Scientist: Which surface does this antibody Fv cover on its target, a bacterial DUF2442 domain-containing protein?

The target sequence is: MMGTDEYVLVDVTDVRVLSRYVTELTFDDGSVKVIDLEDWLTGPDFGWLLEDYPAFCEVAVDSESGTIRFSNGAEFSPAGLYLAAKAAVPA

The starting design is: VH: QVQLVQSGAEVKKPGASVKVSCKASGYTFTNYAINWMRQAPGQGLEWMGWINPYTGNTKYADKFQGRVTFTLDTSISTAYMELSRLRSDDTAVYYCARSRTSYSRFDYWGQGTLVTVSS VL: DVVMTQSPLSLPVTLGQPASISCRSSQSLLYNPFFNVLHWYLQKPGQSPQLLIYKASNRASGVPDRFSGSGSGTDFTLKISRVEAEDVGVYYCMQSLGTPPTFGQGTKLEIK

Predicted complex (target, then binder):
Amino acid sequence: MMGTDEYVLVDVTDVRVLSRYVTELTFDDGSVKVIDLEDWLTGPDFGWLLEDYPAFCEVAVDSESGTIRFSNGAEFSPAGLYLAAKAAVPA
Amino acid sequence: QVQLVQSGAEVKKPGASVKVSCKASGYTFTNYAINWMRQAPGQGLEWMGWINPYTGNTKYADKFQGRVTFTLDTSISTAYMELSRLRSDDTAVYYCARSRTSYSRFDYWGQGTLVTVSS
Amino acid sequence: DVVMTQSPLSLPVTLGQPASISCRSSQSLLYNPFFNVLHWYLQKPGQSPQLLIYKASNRASGVPDRFSGSGSGTDFTLKISRVEAEDVGVYYCMQSLGTPPTFGQGTKLEIK
Repeated sequence: MMGTDEYVLVDVTDVRVLSRYVTELTFDDGSVKVIDLEDWLTGPDFGWLLEDYPAFCEVAVDSESGTIRFSNGAEFSPAGLYLAAKAAVPA
Repeated sequence: QVQLVQSGAEVKKPGASVKVSCKASGYTFTNYAINWMRQAPGQGLEWMGWINPYTGNTKYADKFQGRVTFTLDTSISTAYMELSRLRSDDTAVYYCARSRTSYSRFDYWGQGTLVTVSS
Repeated sequence: DVVMTQSPLSLPVTLGQPASISCRSSQSLLYNPFFNVLHWYLQKPGQSPQLLIYKASNRASGVPDRFSGSGSGTDFTLKISRVEAEDVGVYYCMQSLGTPPTFGQGTKLEIK
């Protein structure tokens, strides 16, 4: 889990898997960012996703929590995602 | 499925302490801060502080600094609020609520715990 | 501390009619000029508060679309397009941009 004491108030509003674990995130400050989540898929909450790629691809935004959620209810910190992801490059 | 269940009502005398529990279920406990609020009878809501279950860090509202302590038992997904040196104006319903970061929005609240302080 | 001021404090409404509640903050609630960190809660009689609207205009899960929030900066409004009996209770606005988070005084909505 990336640093969770950061006081960044953004919510994730959209998620799209681009390739393998490379994932595009849209935030409610208007930014669009990209992150490779492979190294984040560790531990009992997330490690199983490395062995179940269709389940990884079912990742969706949960508007109530303001972040991406997997089928087992596991979530990443939206502040952690925001700080670690990089601005998307125009096509 | 997200649920915060608080301990039952308490009656205390002035000068005593009270400890209220808040048991969380249906989510990853360490991903959300636990905030404590209180509401005196017929009055509005007052924030008392938060605890971050991931870091163990706490923040107390200035009014309660030195009288309130927040603790955790992460093995049972439970937060505690202890208020000491009670006085009659501490009579209130005490609520726990979760927030995504320190004290953003409070999306789920416990059912409340009435603490009555009387002589 | 940021002071939150609600108006009116008491709001008698006829069933089926619209209702509007105002909330003003002593400081701007804009976060990185993209959104306002202002939330609305309903406390029904005998219940704990429940989140209705977050970040000024977003409805929380399960909240009917007759509830809407608007406003920016220091002035915010909660509207109910058609009041139903289940809407009775006390409405609070809350800011969580600054420390400490602070609540308005509450607006008690009653059916007249």

Colleague: It covers a largely acidic surface made mostly of loops: the target's N-terminal stretch through D11, the pair D28 and D29, and patches around E64 and E75. Hydrophobic residues such as L9 and P78 lie among the charges. Numbering runs sequentially along the target, VH and VL, without an antibody scheme. All the structures and binding effects here are computed, and only experiments could confirm them.

Scientist: How does VH S102Y, in CDR-H3, fare?

Colleague: It is predicted to bind better, and becomes the incumbent on which the next candidate is built. The serine only grazes target Y7. Tyrosine reaches farther, resting against target D5 and Y7 and hydrogen bonding to the D5 side chain and the backbone of D5 and E6. VH T101 also settles against Y7. The ring probably fills space that serine leaves empty.

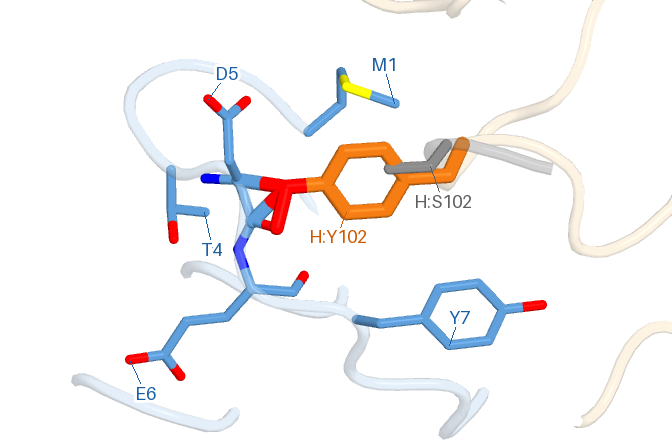
VH S102Y, with the old side chain in gray, the new one in orange and target residues including D5, E6 and Y7 in blue. These views use one predicted model apiece and draw its polar contacts as dashes; the description keeps to bonds found in a majority of the models.

Scientist: What about VH R100W, in the same loop?

Colleague: That candidate ranks lower than the incumbent. Arginine forms a salt bridge with target E75, bonds to the F76 backbone and lies against P78. Tryptophan keeps P78, touches T67, F76 and S77, and bonds to the S65 backbone. The broader packing apparently cannot make up for losing a positive charge on an acidic surface.

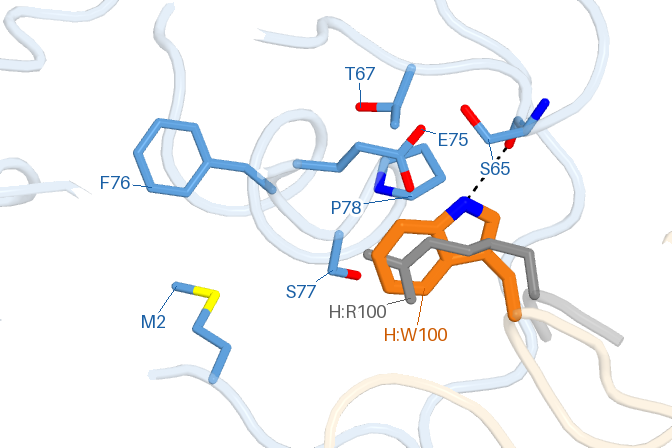
VH R100W beside target S65, T67, E75, F76 and P78.

Scientist: And VH N52R, over in CDR-H2?

Colleague: Predicted affinity falls sharply. Asparagine makes only glancing contact with target T4 and D5, and the arginine candidate has no reliably modelled binding position. A positive charge near D5 might seem attractive, but the long side chain may not fit there.

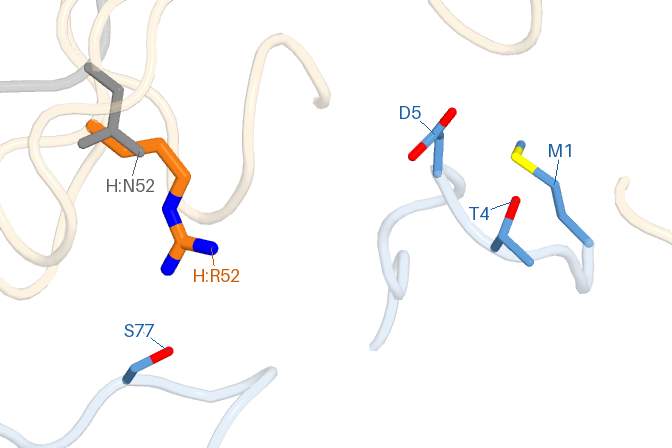
VH N52R with target M1, T4, D5 and S77.

Scientist: What does VL S96N do in CDR-L3?

Colleague: It is far inferior by the score. Serine bonds to target Y7 through its own backbone, which asparagine could in principle also do. Yet the new complex is uncertain. Perhaps the larger side chain disturbs the loop that presents that backbone.

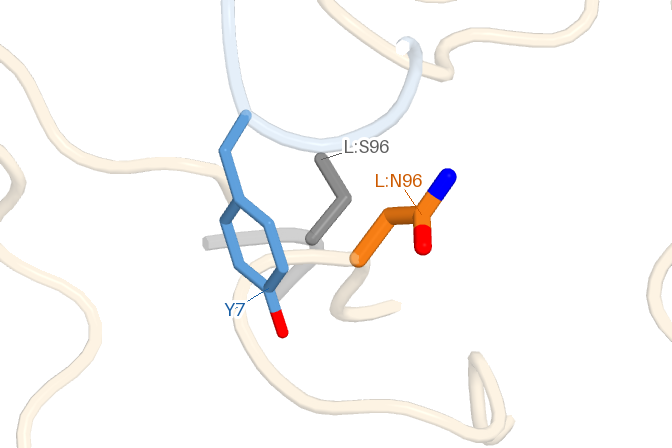
VL S96N next to target Y7.

Scientist: Back in CDR-H3, how does VH S99D compare?

Colleague: It ranks much lower. Serine has no consistent target contact, and the candidate cannot be placed with confidence, so contacts don't explain the result. An extra negative charge may be unwelcome near this acidic target, or within the loop itself.

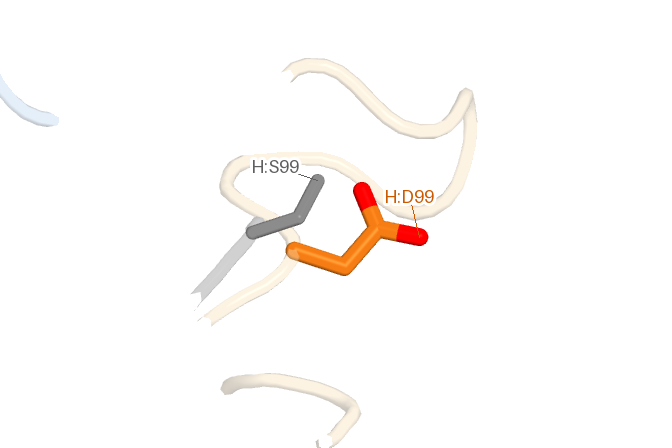
VH S99D, with no target residue close enough to be drawn.

Scientist: What happens with VL Y31N, in CDR-L1?

Colleague: The replacement is expected to reduce affinity greatly. Tyrosine lies against target L9, whereas asparagine yields no dependable arrangement of the complex. A small polar amide is probably a poor substitute for a ring covering leucine.

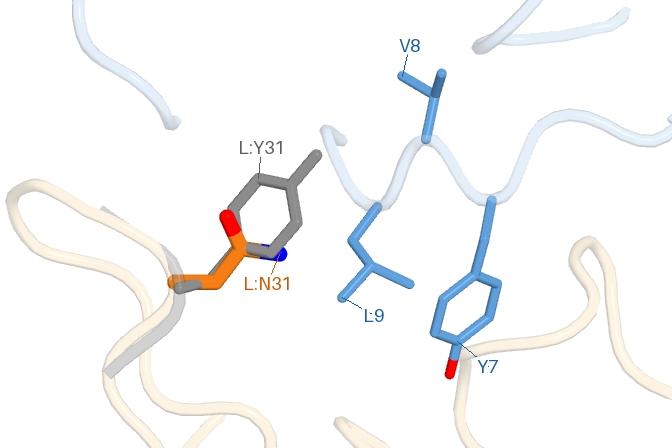
VL Y31N laid onto the earlier design's pose, near target Y7, V8 and L9.

Scientist: And VH Y103E, in CDR-H3?

Colleague: It is predicted to bind worse. Tyrosine leans on target Y7, while glutamate touches L9 and brings its negative charge close to D11. VH R100 also trades its salt bridge with target E75 for one with D11, and VH T101 loses contact with Y7. Repulsion and lost aromatic packing could both contribute.

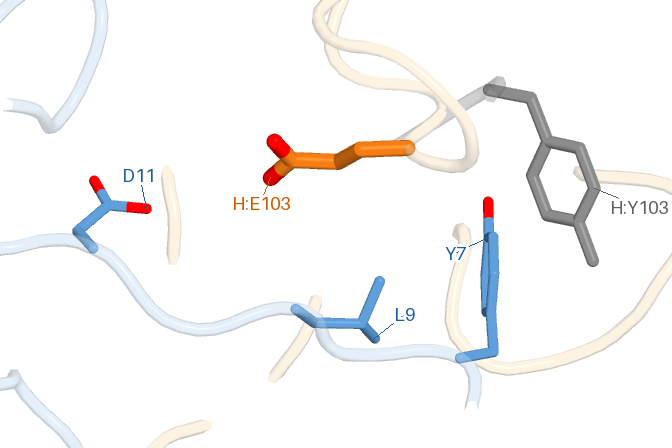
VH Y103E among target Y7, L9 and D11.

Scientist: Where does VH R100Y land?

Colleague: It is inferior by the score. Tyrosine stays against target P78 and hydrogen bonds to D11 and the backbone of L9 and V10, in place of arginine's links to E75 and F76. VH T28 and N31 gain hydrogen bonds too. As with tryptophan, new neutral contacts seem not to compensate for the salt bridge.

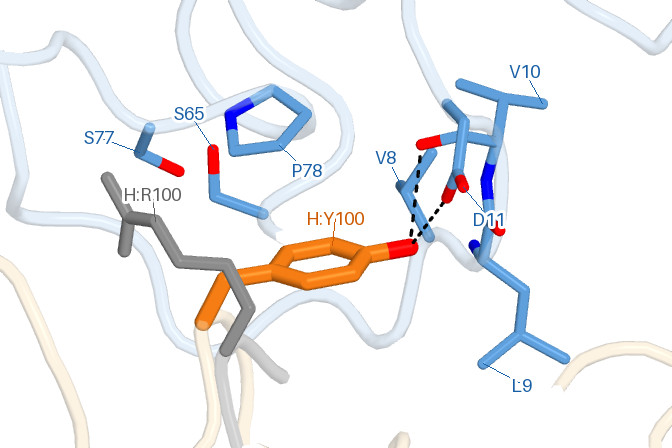
VH R100Y with target L9, V10, D11 and P78.

Scientist: What about VH R105H, farther along CDR-H3?

Colleague: Predicted affinity falls steeply. Arginine pairs with target D11, and with histidine the binding position becomes unclear. Being shorter and mostly uncharged at neutral pH, histidine is unlikely to sustain that salt bridge.

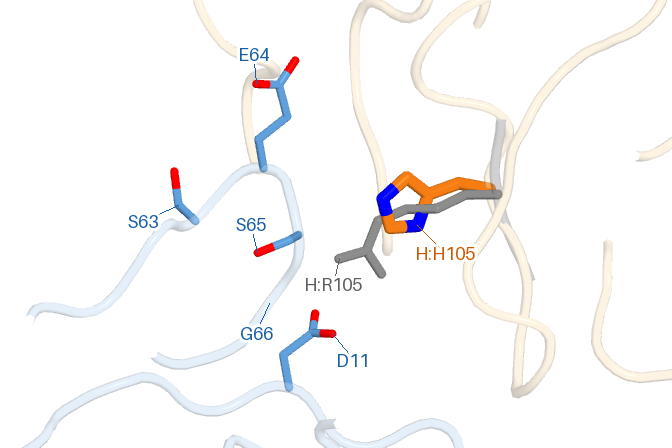
VH R105H superimposed on the earlier design's pose, with target D11, S63 and E64.

Scientist: How does VH T101V do, also in CDR-H3?

Colleague: It ranks lower. Threonine contacts target Y7 in the incumbent, but the valine candidate gives no trustworthy structure to compare. The two side chains are similar in size and branching, which suggests that the hydroxyl matters, although the contacts don't show how.

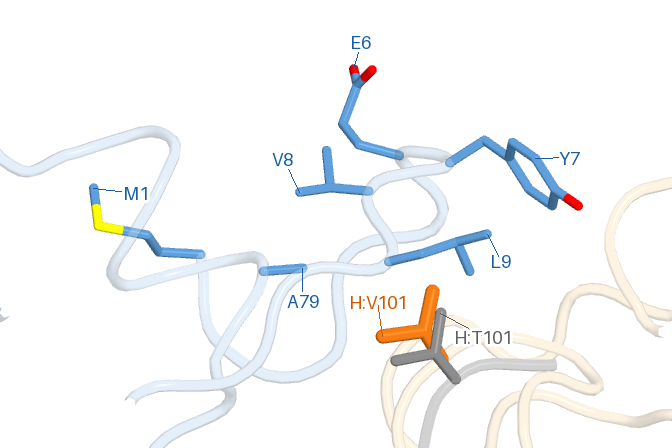
VH T101V near target E6, Y7, V8 and L9.

Scientist: And VH S104Y, in that loop too?

Colleague: Predicted affinity rises greatly, so this replacement joins VH S102Y in the incumbent. The contacts offer no direct explanation: serine touches target Y7, while tyrosine has no persistent target partner. Elsewhere, VH T55 gains packing and a hydrogen bond with target D5, and VH T101 leaves Y7. VH R100 gives up target E75 and F76 and bonds to the V10 backbone. The ring may act indirectly, by shaping CDR-H3.

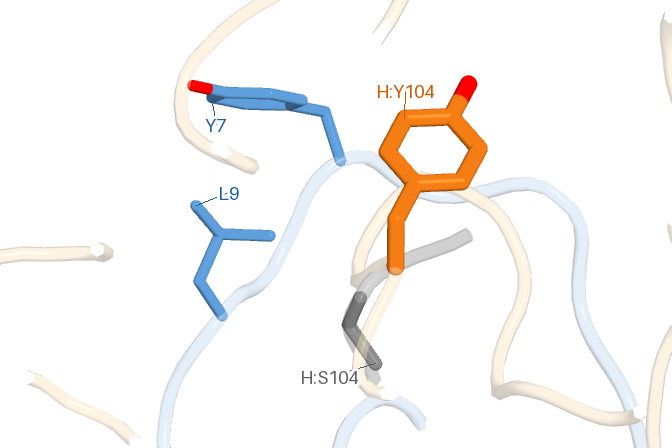
VH S104Y with target Y7 and L9.

Scientist: What follows from VH D107S, near the base of CDR-H3?

Colleague: That candidate is superior by the score and becomes the incumbent. Aspartate sits close to the like-charged target E64, whereas serine touches it and forms a hydrogen bond. VH R98 gains a salt bridge to E64 and VH R105 bonds to the target's S63 backbone, though VH Y108 loses its bond to E64 and VH T55 its packing with D5. Removing the repulsion plausibly lets E64 settle against the antibody.

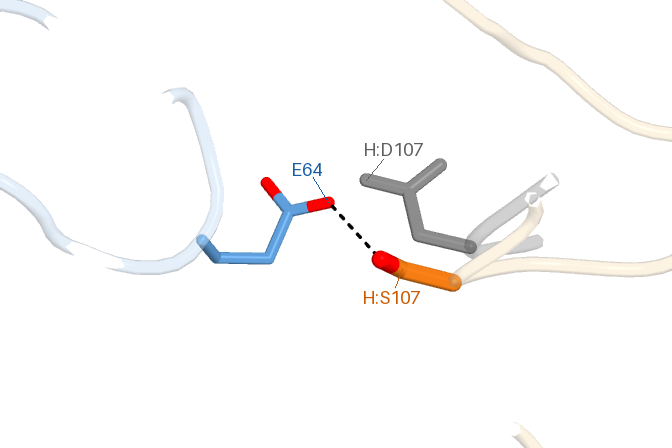
VH D107S beside target E64.

Scientist: How does VH Y102P compare?

Colleague: It is predicted to bind much worse. In this incumbent, tyrosine rests against target D5 and Y7, which proline scarcely reaches. Neighbouring contacts rearrange, with VH R100 losing a bond to the target's V8 backbone and VH T101 losing D5. Proline removes the aromatic surface and may also force an awkward bend in the loop.

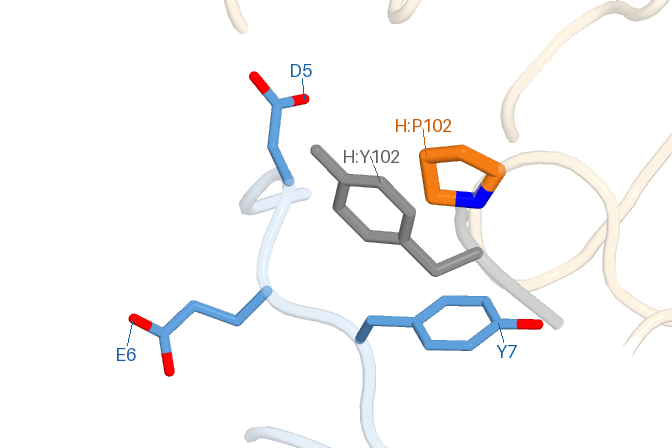
VH Y102P alongside target D5, E6 and Y7.

Scientist: Returning to CDR-L1, what about VL Y31V?

Colleague: It ranks far lower. Tyrosine now covers target Y7 and L9 and bonds to the L9 backbone. Valine retains only the packing against L9. The antibody shifts, and VH N52 and N57 lose their bonds to target D5. Together with the asparagine result, this suggests that the position needs tyrosine's reach, and possibly its hydroxyl.

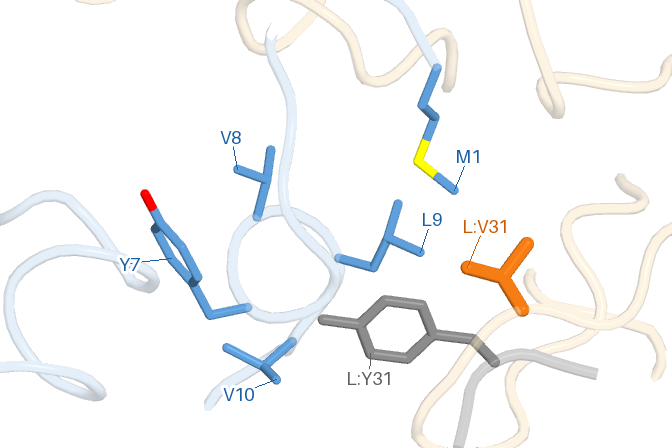
VL Y31V with target Y7, V8, L9 and V10.

Scientist: What is the effect of VH R100G?

Colleague: It is expected to reduce affinity severely. Here arginine bonds to the backbone of target V8 and V10, pairs with D11 and contacts P78. Glycine has no side chain for any of this, and the complex cannot be modelled with assurance. It lacks the charge, as the aromatic replacements do, and presumably forfeits their packing too.

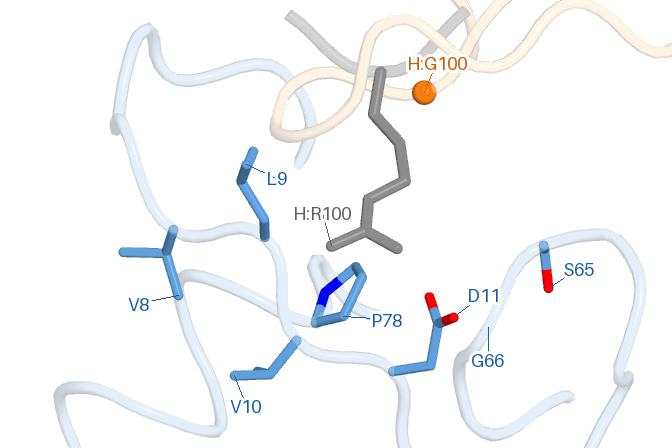
VH R100G overlaid on the earlier design's pose, with target V8, V10, D11 and P78.

Scientist: And VL F35G, in CDR-L1?

Colleague: By the score, it is greatly inferior. Phenylalanine spans target L9, V10, D28 and D29, while glycine makes no lasting contact. VL P33 and F34 take up some of that surface, but VH R100 loses its bond to target V8 and VH Y103 loses D11. The ring may both cover this patch and steady the wider interface.

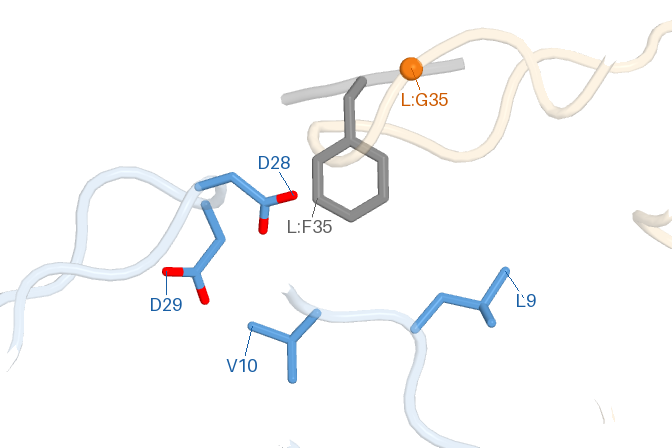
VL F35G with target L9, V10, D28 and D29.

Scientist: How does VH Y102F fare?

Colleague: Predicted affinity is essentially unchanged, and the incumbent keeps its tyrosine. Phenylalanine preserves the packing against target D5 and Y7 and also touches E6. Set beside serine and proline, this implies that the aromatic ring does the work and the hydroxyl adds little.

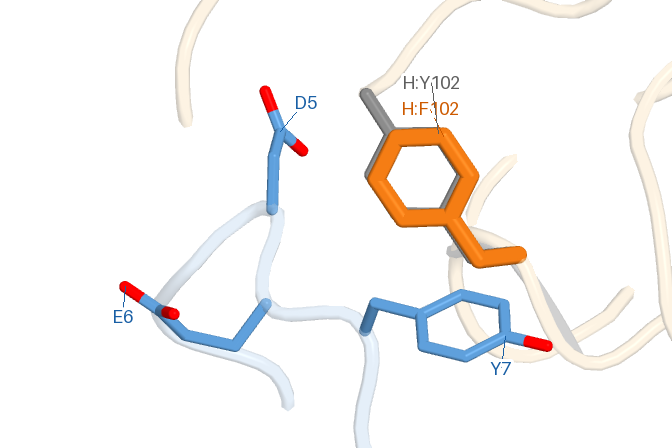
VH Y102F beside target D5, E6 and Y7.

Scientist: Which candidate stands highest overall?

Colleague: The one carrying VH S102Y, S104Y and D107S. It is predicted to bind far better than the starting design, and its interface is modelled with confidence.

Its sequence is: VH: QVQLVQSGAEVKKPGASVKVSCKASGYTFTNYAINWMRQAPGQGLEWMGWINPYTGNTKYADKFQGRVTFTLDTSISTAYMELSRLRSDDTAVYYCARSRTYYYRFSYWGQGTLVTVSS VL: DVVMTQSPLSLPVTLGQPASISCRSSQSLLYNPFFNVLHWYLQKPGQSPQLLIYKASNRASGVPDRFSGSGSGTDFTLKISRVEAEDVGVYYCMQSLGTPPTFGQGTKLEIK

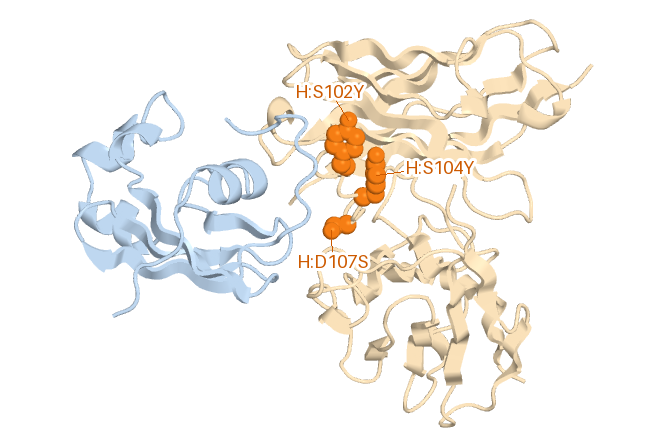
The whole final complex, with the target in pale blue, the binder in pale orange and the side chains that differ from the start as orange spheres.

Scientist: So what does this target want from a binder?

Colleague: The predictions favor positive charges and hydrogen bond donors placed opposite its acids. VH R100, VH R105 and VL K55 converge on target D11, with the lysine also reaching D28. VH R98 and a small, neutral VH S107 meet target E64. The polar VH N52, T55 and N57 bond to target D5, and VH Y32 to E75.

They also favor aromatic rings along the target's N-terminal stretch: tyrosine or phenylalanine at VH 102 against D5 and Y7, and VH Y103, VL Y31 and VL F35 around L9. Tyrosine is strongly preferred to serine at VH 104, perhaps for loop shape.

They disfavor acidic side chains at VH 99, 103 and 107, trading the contacting rings for small residues or proline, and giving up arginine at VH 100 or 105. Positive charge does not suit every position, since asparagine ranks well above arginine at VH 52. Even modest replacements can cost predicted affinity, so VL S96 and VH T101 are best kept.